Q: A methionine sits on a strand of the target site, among leucines and arginine-bearing loops. The target is a Uma2 family endonuclease from a Deltaproteobacteria bacterium, and the binder is a 78-residue helical minibinder.

Target: MTSPAGDPVNVPPGLYVPTADGRIVMSGLDWAGYQSLLALRGERSRPRLAYLDGAVELMSPSYGHETTGYHIGQVLVFYCLEVGIEISGHKSWTLNKQDDEAGAEPDECFIFGDHERSEHGWPDLVIEVSWTRGGIDKLEIYRRLGIPEVWFWEADALRVYVLRGGAYELQAQSQWVPDLDLPWLLGLTKLPTLNAIRDAVRVKLAR

Starting binder: NSIKEEIQRFEDVIKYLDKQIDDSEDPDVVFLLSLEPLILKLLLKRAKKSDDDEEKRKILKQMEDVQQFFYNLIEEVR

The two are predicted to dock like this:
Amino acid sequence: MTSPAGDPVNVPPGLYVPTADGRIVMSGLDWAGYQSLLALRGERSRPRLAYLDGAVELMSPSYGHETTGYHIGQVLVFYCLEVGIEISGHKSWTLNKQDDEAGAEPDECFIFGDHERSEHGWPDLVIEVSWTRGGIDKLEIYRRLGIPEVWFWEADALRVYVLRGGAYELQAQSQWVPDLDLPWLLGLTKLPTLNAIRDAVRVKLAR
Amino acid sequence: NSIKEEIQRFEDVIKYLDKQIDDSEDPDVVFLLSLEPLILKLLLKRAKKSDDDEEKRKILKQMEDVQQFFYNLIEEVR
């Protein structure tokens, strides 16, 4: 919790956790303006930038936002390793195309199969965490960029969007990991350690 | 405050931020603060060009939100 003046609240010893994302959306910026902001931000992780049709979003993710995205990605990776699905994880990727007037920096990105990483440029799966409502339409950004599948987390639920015929269709299961039980995956993101998550994945799959 | 007074205030804020960037001893703060005056300059240019007082007020409010965003971000980095 923060005050309007920006002073942090006094948090009990051992835990300081920002509870909401910082977010600003501006309109009236062209592609060059968006590129200038990316250049000034440089290699730092914050603020994250997104762009769609002259609107720029700056976002500073909360601890809960980042932790949620990270844990979803870790359960996915452990599952893929245990069932033998080839997966490559990528750190935050700035995905943008000027001709599409769109760009974003997703929470997590993955490539499936035996792909040559440096030569493809685009992930097969993007994971987005909507921890605090608002912001520009990330799903439209990814549609224009041709991302085959997007997982959207919101309100402790995970929606899977698959790109078909130029539009996203909500699906009950992933095309990449069709046997993965997504409610089960979300349950595992609540476990306290990566070892606990790995062990839970192994227990599930031994049955 | 009137729209004219708020525009002048943000012109002064931008000048002050540009000067503060040169004088700061915290490179992480200086780096993040470089974004704020750029964004404020872009928004202020739009506010000055508008003929619609409602639009000007919306832009000026957005500029206040930009100030708060960077204030909070800098506090989180420290």

How do they meet?

A: Binder helix 2 lies against that methionine, Met26, and target Leu37, Leu40 and Arg44. Helix 3 covers target Ile24, Pro47 and Leu58. All structures and outcomes here are predicted by a model, not measured in experiments.

Q: Each variant faces the best design so far, the incumbent. What do Phe31Asp and Met63Gln do?

A: This variant is far superior by the score and becomes the incumbent. On helix 2, Phe31 packs against target Arg41 and Arg44, whereas Asp31 forms a salt bridge with Arg44. Position 63, on helix 3, has no lasting target contact before or after. This pair alone cannot show which change helps.

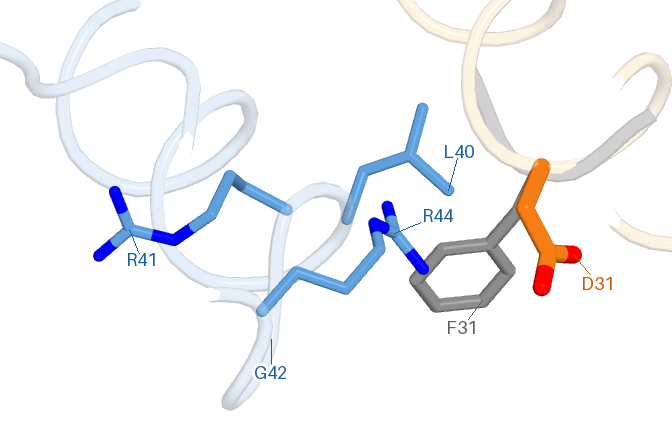
Phe31Asp by target Arg41 and Arg44, with the old side chain gray, the new orange and target residues blue. The close-ups each come from a single predicted structure, whose polar contacts are dashed; a bond that most other predictions lack is treated as absent in the text.

Q: And Phe70Tyr, on helix 3?

A: It is far inferior. Phe70 rests on target Leu58, while tyrosine only grazes target Pro47. The added hydroxyl probably suits this nonpolar spot poorly.

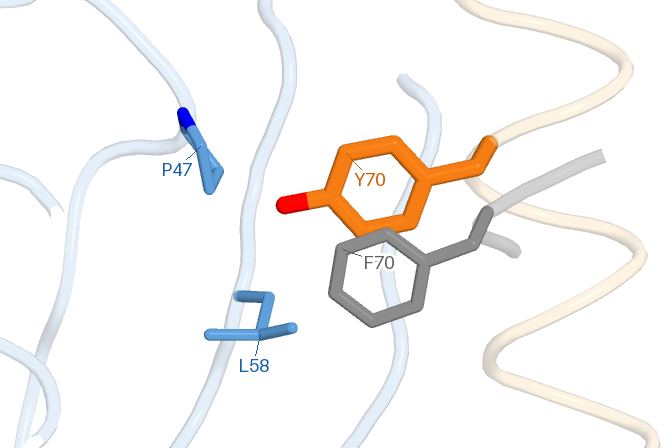
Phe70Tyr with target Pro47 and Leu58.

Q: What about Leu43Phe with Val66Ile?

A: By the score, the pair is far inferior. Phe43 adds target Met26 to its Leu29 contact, and Ile66 keeps target Ile24 and Met26. However, the binder shifts, and its Leu35 and Leu38 lose target Leu37. Extra bulk may be unseating helix 2.

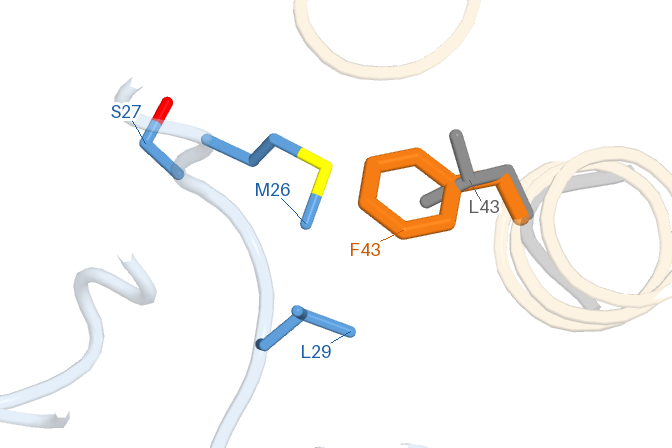
Leu43Phe near target Met26 and Leu29, with the old binder overlaid on the new pose.

Q: Does Arg78Met matter?

A: The score is about level, so the incumbent stays. Neither side chain at the binder's terminus holds on to the target.

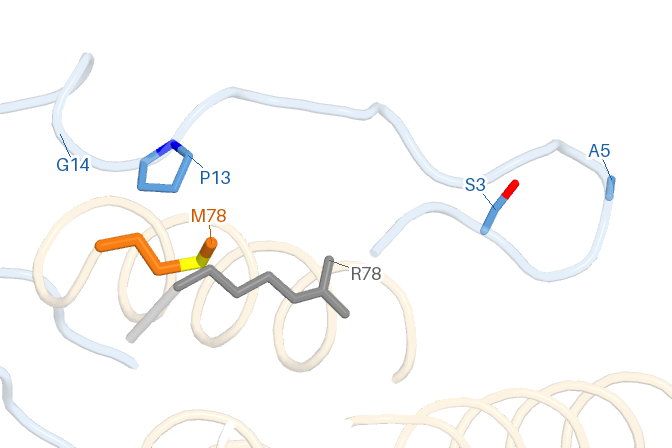
Arg78Met with target Ser3, Ala5 and Pro13.

Q: How do Gln20Trp and Leu35Trp fare?

A: They prove far inferior. Position 20, on helix 1, stays off the target. Trp35 keeps leucine's contacts with target Leu37, Leu40, Arg41 and Pro47 and adds Leu49 and Leu58. The ring may be too large despite its extra contacts, though either change could be responsible.

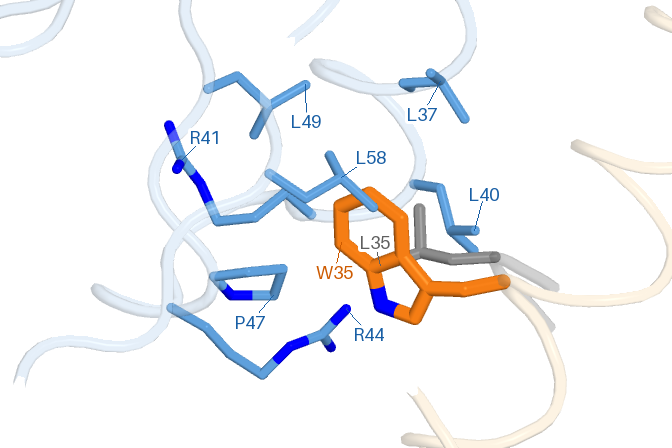
Leu35Trp among target Leu37, Leu40, Pro47 and Leu58.

Q: Suppose Leu43Phe comes with Arg46Asn?

A: The result is far inferior. Phe43 again adds target Met26, and binder residue 46 adds target Leu29 to Gly28. Binder Leu35 and Leu38 again lose target Leu37, which casts suspicion on the shared phenylalanine without isolating it.

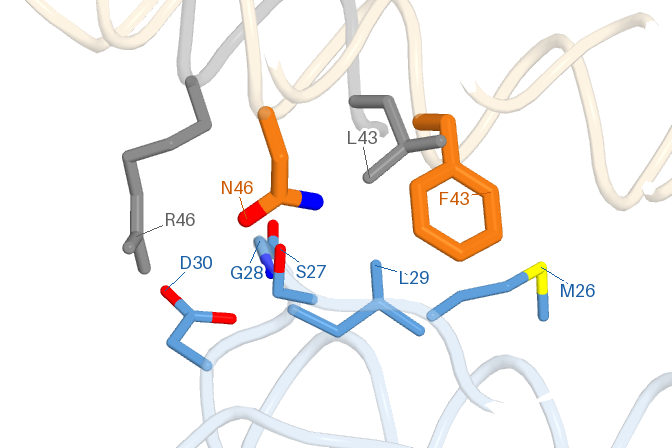
Leu43Phe and Arg46Asn beside target Met26, Gly28 and Leu29.

Q: What of Asp31His, Ile39Ala, Arg46Ala and Glu75Asp?

A: They roughly tie with the incumbent and are not kept. His31 trades the salt bridge for hydrogen bonds to target Arg44 and the backbone of Leu40 and Arg41. Ala39 keeps target Met26 but loses Leu37, Ala46 merely brushes target Gly28, and position 75 stays unengaged. Gains and losses may cancel.

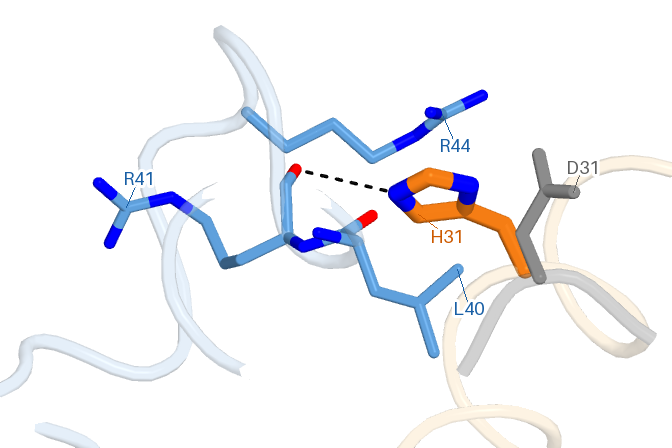
Asp31His by target Leu40, Arg41 and Arg44.

Q: And Asp31Asn with Leu42Val?

A: That variant is inferior by the score. Asn31 gives up the bridge to target Arg44, although binder Asp28 forms one. As the binder shifts, position 42 moves from target Leu29 and Gly33 to Met26, Gly28 and Leu29. Valine, shorter and less suited to helices, may seat helix 2 less well.

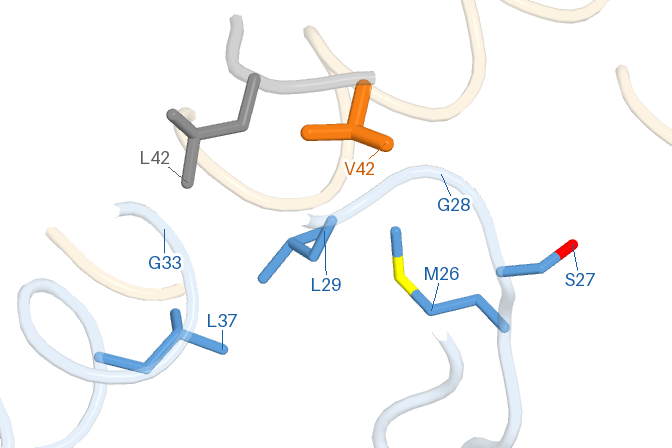
Leu42Val near target Met26, Leu29 and Gly33.

Q: What happens with Phe69His, Tyr71His, Val77Ala and Arg78Met?

A: The variant is far inferior, and no reliable placement is predicted. Of the replaced residues, only Phe69 steadily meets the target, across Gly22, Arg23, Ile24, Pro47 and Leu58. Putting a polar ring on that broad patch is the likeliest cause.

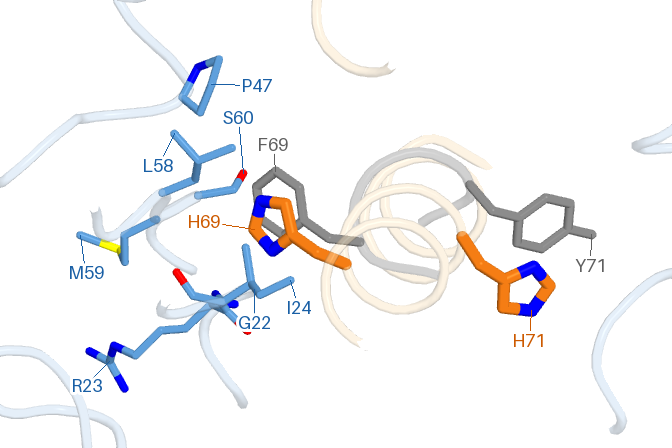
Phe69His and Tyr71His, overlaid on the earlier pose, with target Ile24, Pro47 and Leu58.

Q: How about Ile39Leu, Leu42Met, Leu43Val and Leu73Phe?

A: Together they score as far inferior. Leu39 adds target Leu58, Met42 keeps the same partners, Val43 swaps target Leu29 for Met26, and Phe73 adds target Arg46 and Ser60. Meanwhile, binder Gln62 loses its hydrogen bond and Val66 loses target Met26. Shape seems to matter even among hydrophobic residues.

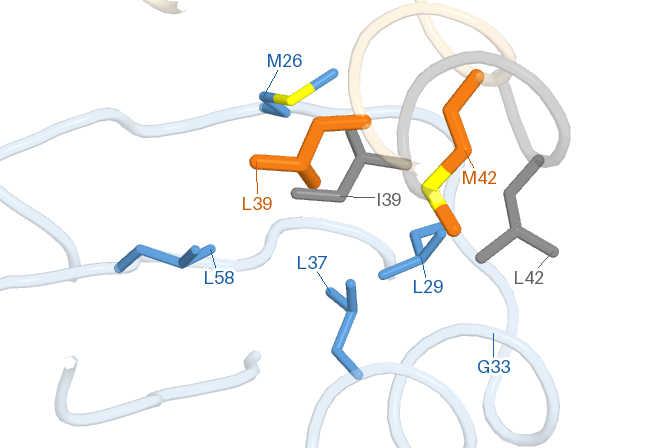
Ile39Leu and Leu42Met with target Met26, Leu29 and Leu37.

Q: What does reversing a charge with Asp31Lys do?

A: The score hardly moves, and the incumbent remains. Lysine still lies against target Arg44, with like charges replacing the salt bridge. That bridge apparently contributes little.

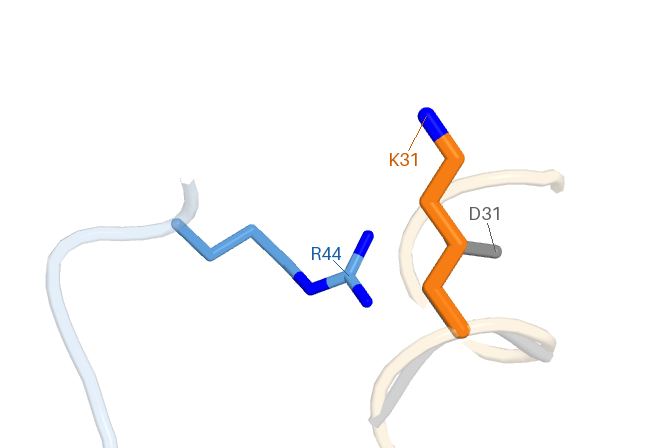
Asp31Lys beside target Arg44, with the old binder overlaid on the new pose.

Q: And Gln20Trp, Ile39Asn, Glu76Asp and Arg78Leu?

A: This set is far inferior, with no dependable pose. In the incumbent, Ile39 covers target Met26 and Leu37, Glu76 bonds to target Arg46 and Ser60, and the other two lack steady contacts. Burying polar asparagine plausibly costs more than the alanine seen earlier, but it is not isolated.

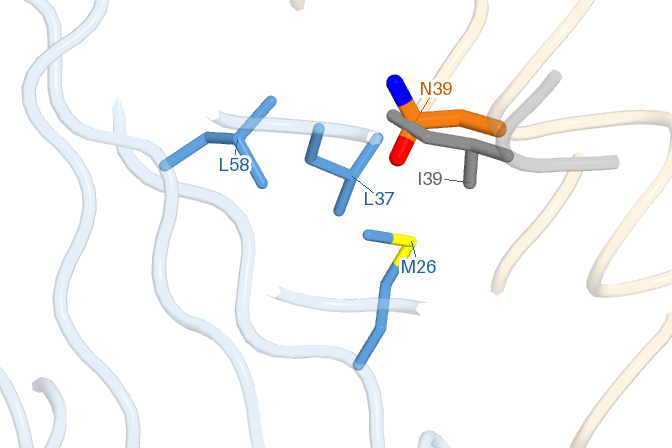
Ile39Asn with target Met26, Leu37 and Leu58.

Q: Where do Leu35Trp, Ile39Leu, Glu75Gln and Glu76Tyr land?

A: They come out far inferior. Trp35 adds target Leu58, Leu39 keeps its partners, Gln75 skims target Tyr16, and Tyr76 replaces the salt bridge to target Arg46 with a hydrogen bond. The pose moves and binder Leu38 loses target Ser36 and Leu37, perhaps through crowding by tryptophan.

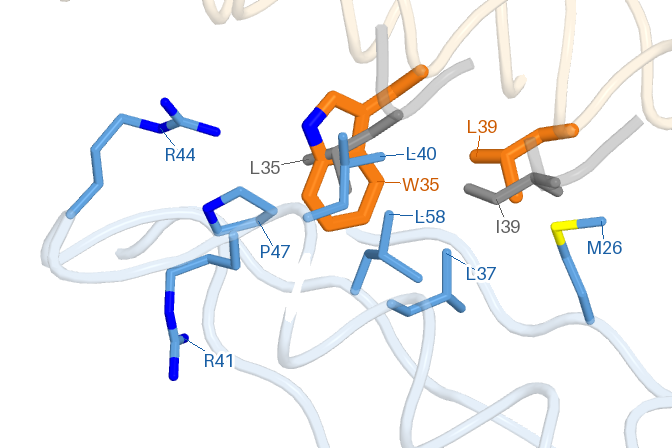
Leu35Trp and Ile39Leu among target Met26, Leu37, Leu40 and Pro47.

Q: What about Gln62Phe alone?

A: It is far inferior by the score. On helix 3, Gln62 lies against target Met26 and hydrogen-bonds to the backbone of Ser27. Phenylalanine cannot make that bond and meets target Ile24 instead, suggesting that glutamine helps position the binder.

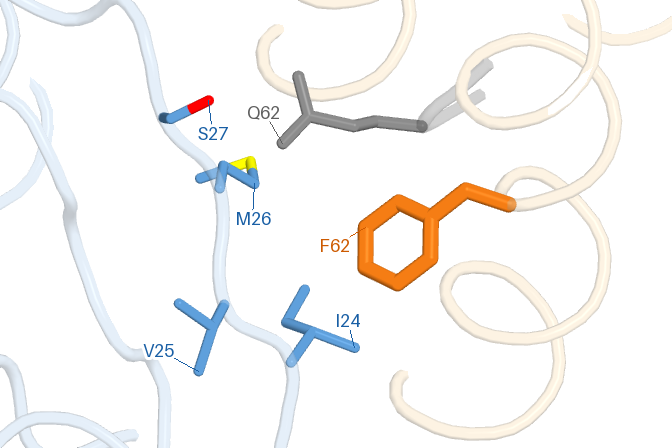
Gln62Phe beside target Ile24, Met26 and Ser27.

Q: And Asp31Phe, restoring the starting residue?

A: Superior by the score, it becomes the incumbent. The ring spreads over target Leu40, Arg41, Arg44 and Pro47, while binder Asp28 takes over the salt bridge to Arg44. Packing seems worth more here than charge. Only Met63Gln now differs from the start, so it accounts for the earlier gain, though no direct contact explains why.

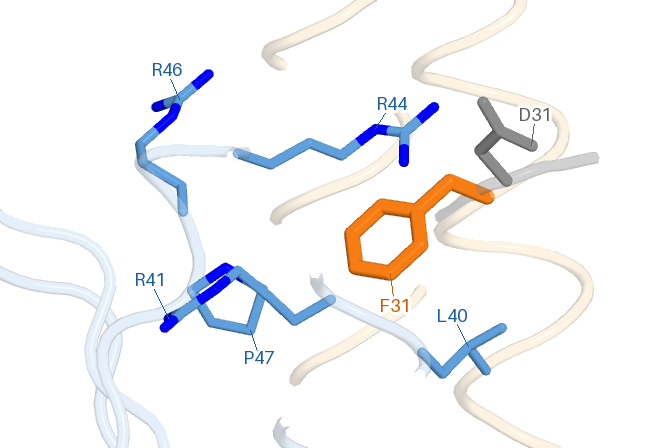
Asp31Phe with target Leu40, Arg41, Arg44 and Pro47.

Q: How do Glu76Asp and Val77Phe compare?

A: They are inferior to the new incumbent. Asp76 loses the salt bridge to target Arg46, possibly for lack of reach, and only grazes target Tyr16 and Pro18. Phe77 loses valine's faint touch on that arginine.

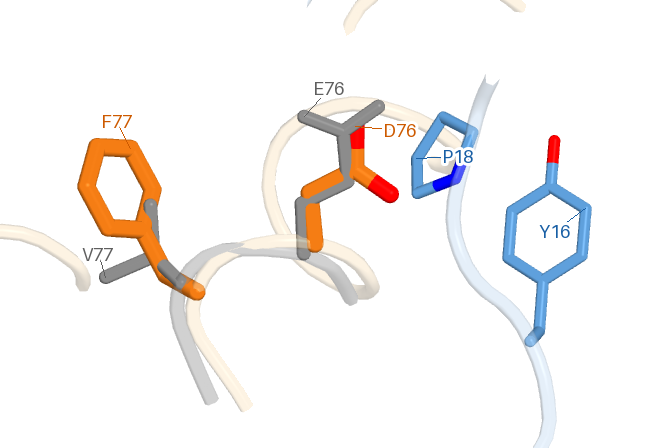
Glu76Asp and Val77Phe near target Tyr16 and Pro18, with the old binder overlaid on the new pose.

Q: What about Ser24Glu, Pro27Glu, Arg46Ala and Leu73Glu?

A: The variant is superior, and all four changes are kept. Glu24, in a loop, stays off the target. Glu27 makes a backbone hydrogen bond with target Arg44, which proline only brushes. Ala46 gives up a salt bridge to target Asp30 and most contact with Gly28. Glu73 trades packing on target Pro47 for a hydrogen bond to Ser60, and binder Glu76 loses its bridge. Added negative charge may suit this arginine-rich site, but no single change can take the credit.

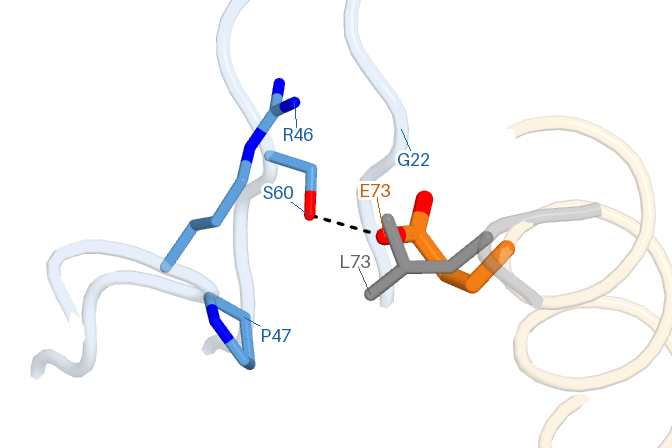
Leu73Glu with target Arg46, Pro47 and Ser60.

Q: Which design is best overall?

A: That one, which is far superior to the start by the score and has a confidently predicted interface.

Its sequence: NSIKEEIQRFEDVIKYLDKQIDDEEDEDVVFLLSLEPLILKLLLKAAKKSDDDEEKRKILKQQEDVQQFFYNEIEEVR

It carries Ser24Glu, Pro27Glu, Arg46Ala, Met63Gln and Leu73Glu.

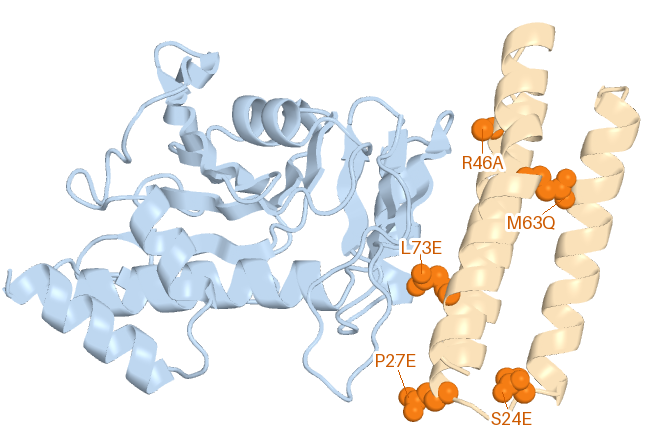
The final complex, with the target pale blue, the binder pale orange and changed side chains as orange spheres.

Q: So what does this target want from a binder?

A: The predictions favor medium-sized aliphatic side chains at binder positions 35, 38, 39, 42 and 43, covering target Met26, Leu29, Leu37 and Leu40, with Phe31 against target Arg41 and Arg44. On helix 3, they favor Gln62 for its bond to the target backbone, Gln63 beside it, and nonpolar Val66, Phe69 and Phe70 over target Ile24 and Leu58. Acidic residues appear welcome at the rim, near target Arg44 and Ser60.

They disfavor tyrosine at binder position 70 and phenylalanine at 62. Less certainly, because these changes come in groups, they also disfavor large rings at 35 or 43 and polar side chains at 39 or 69.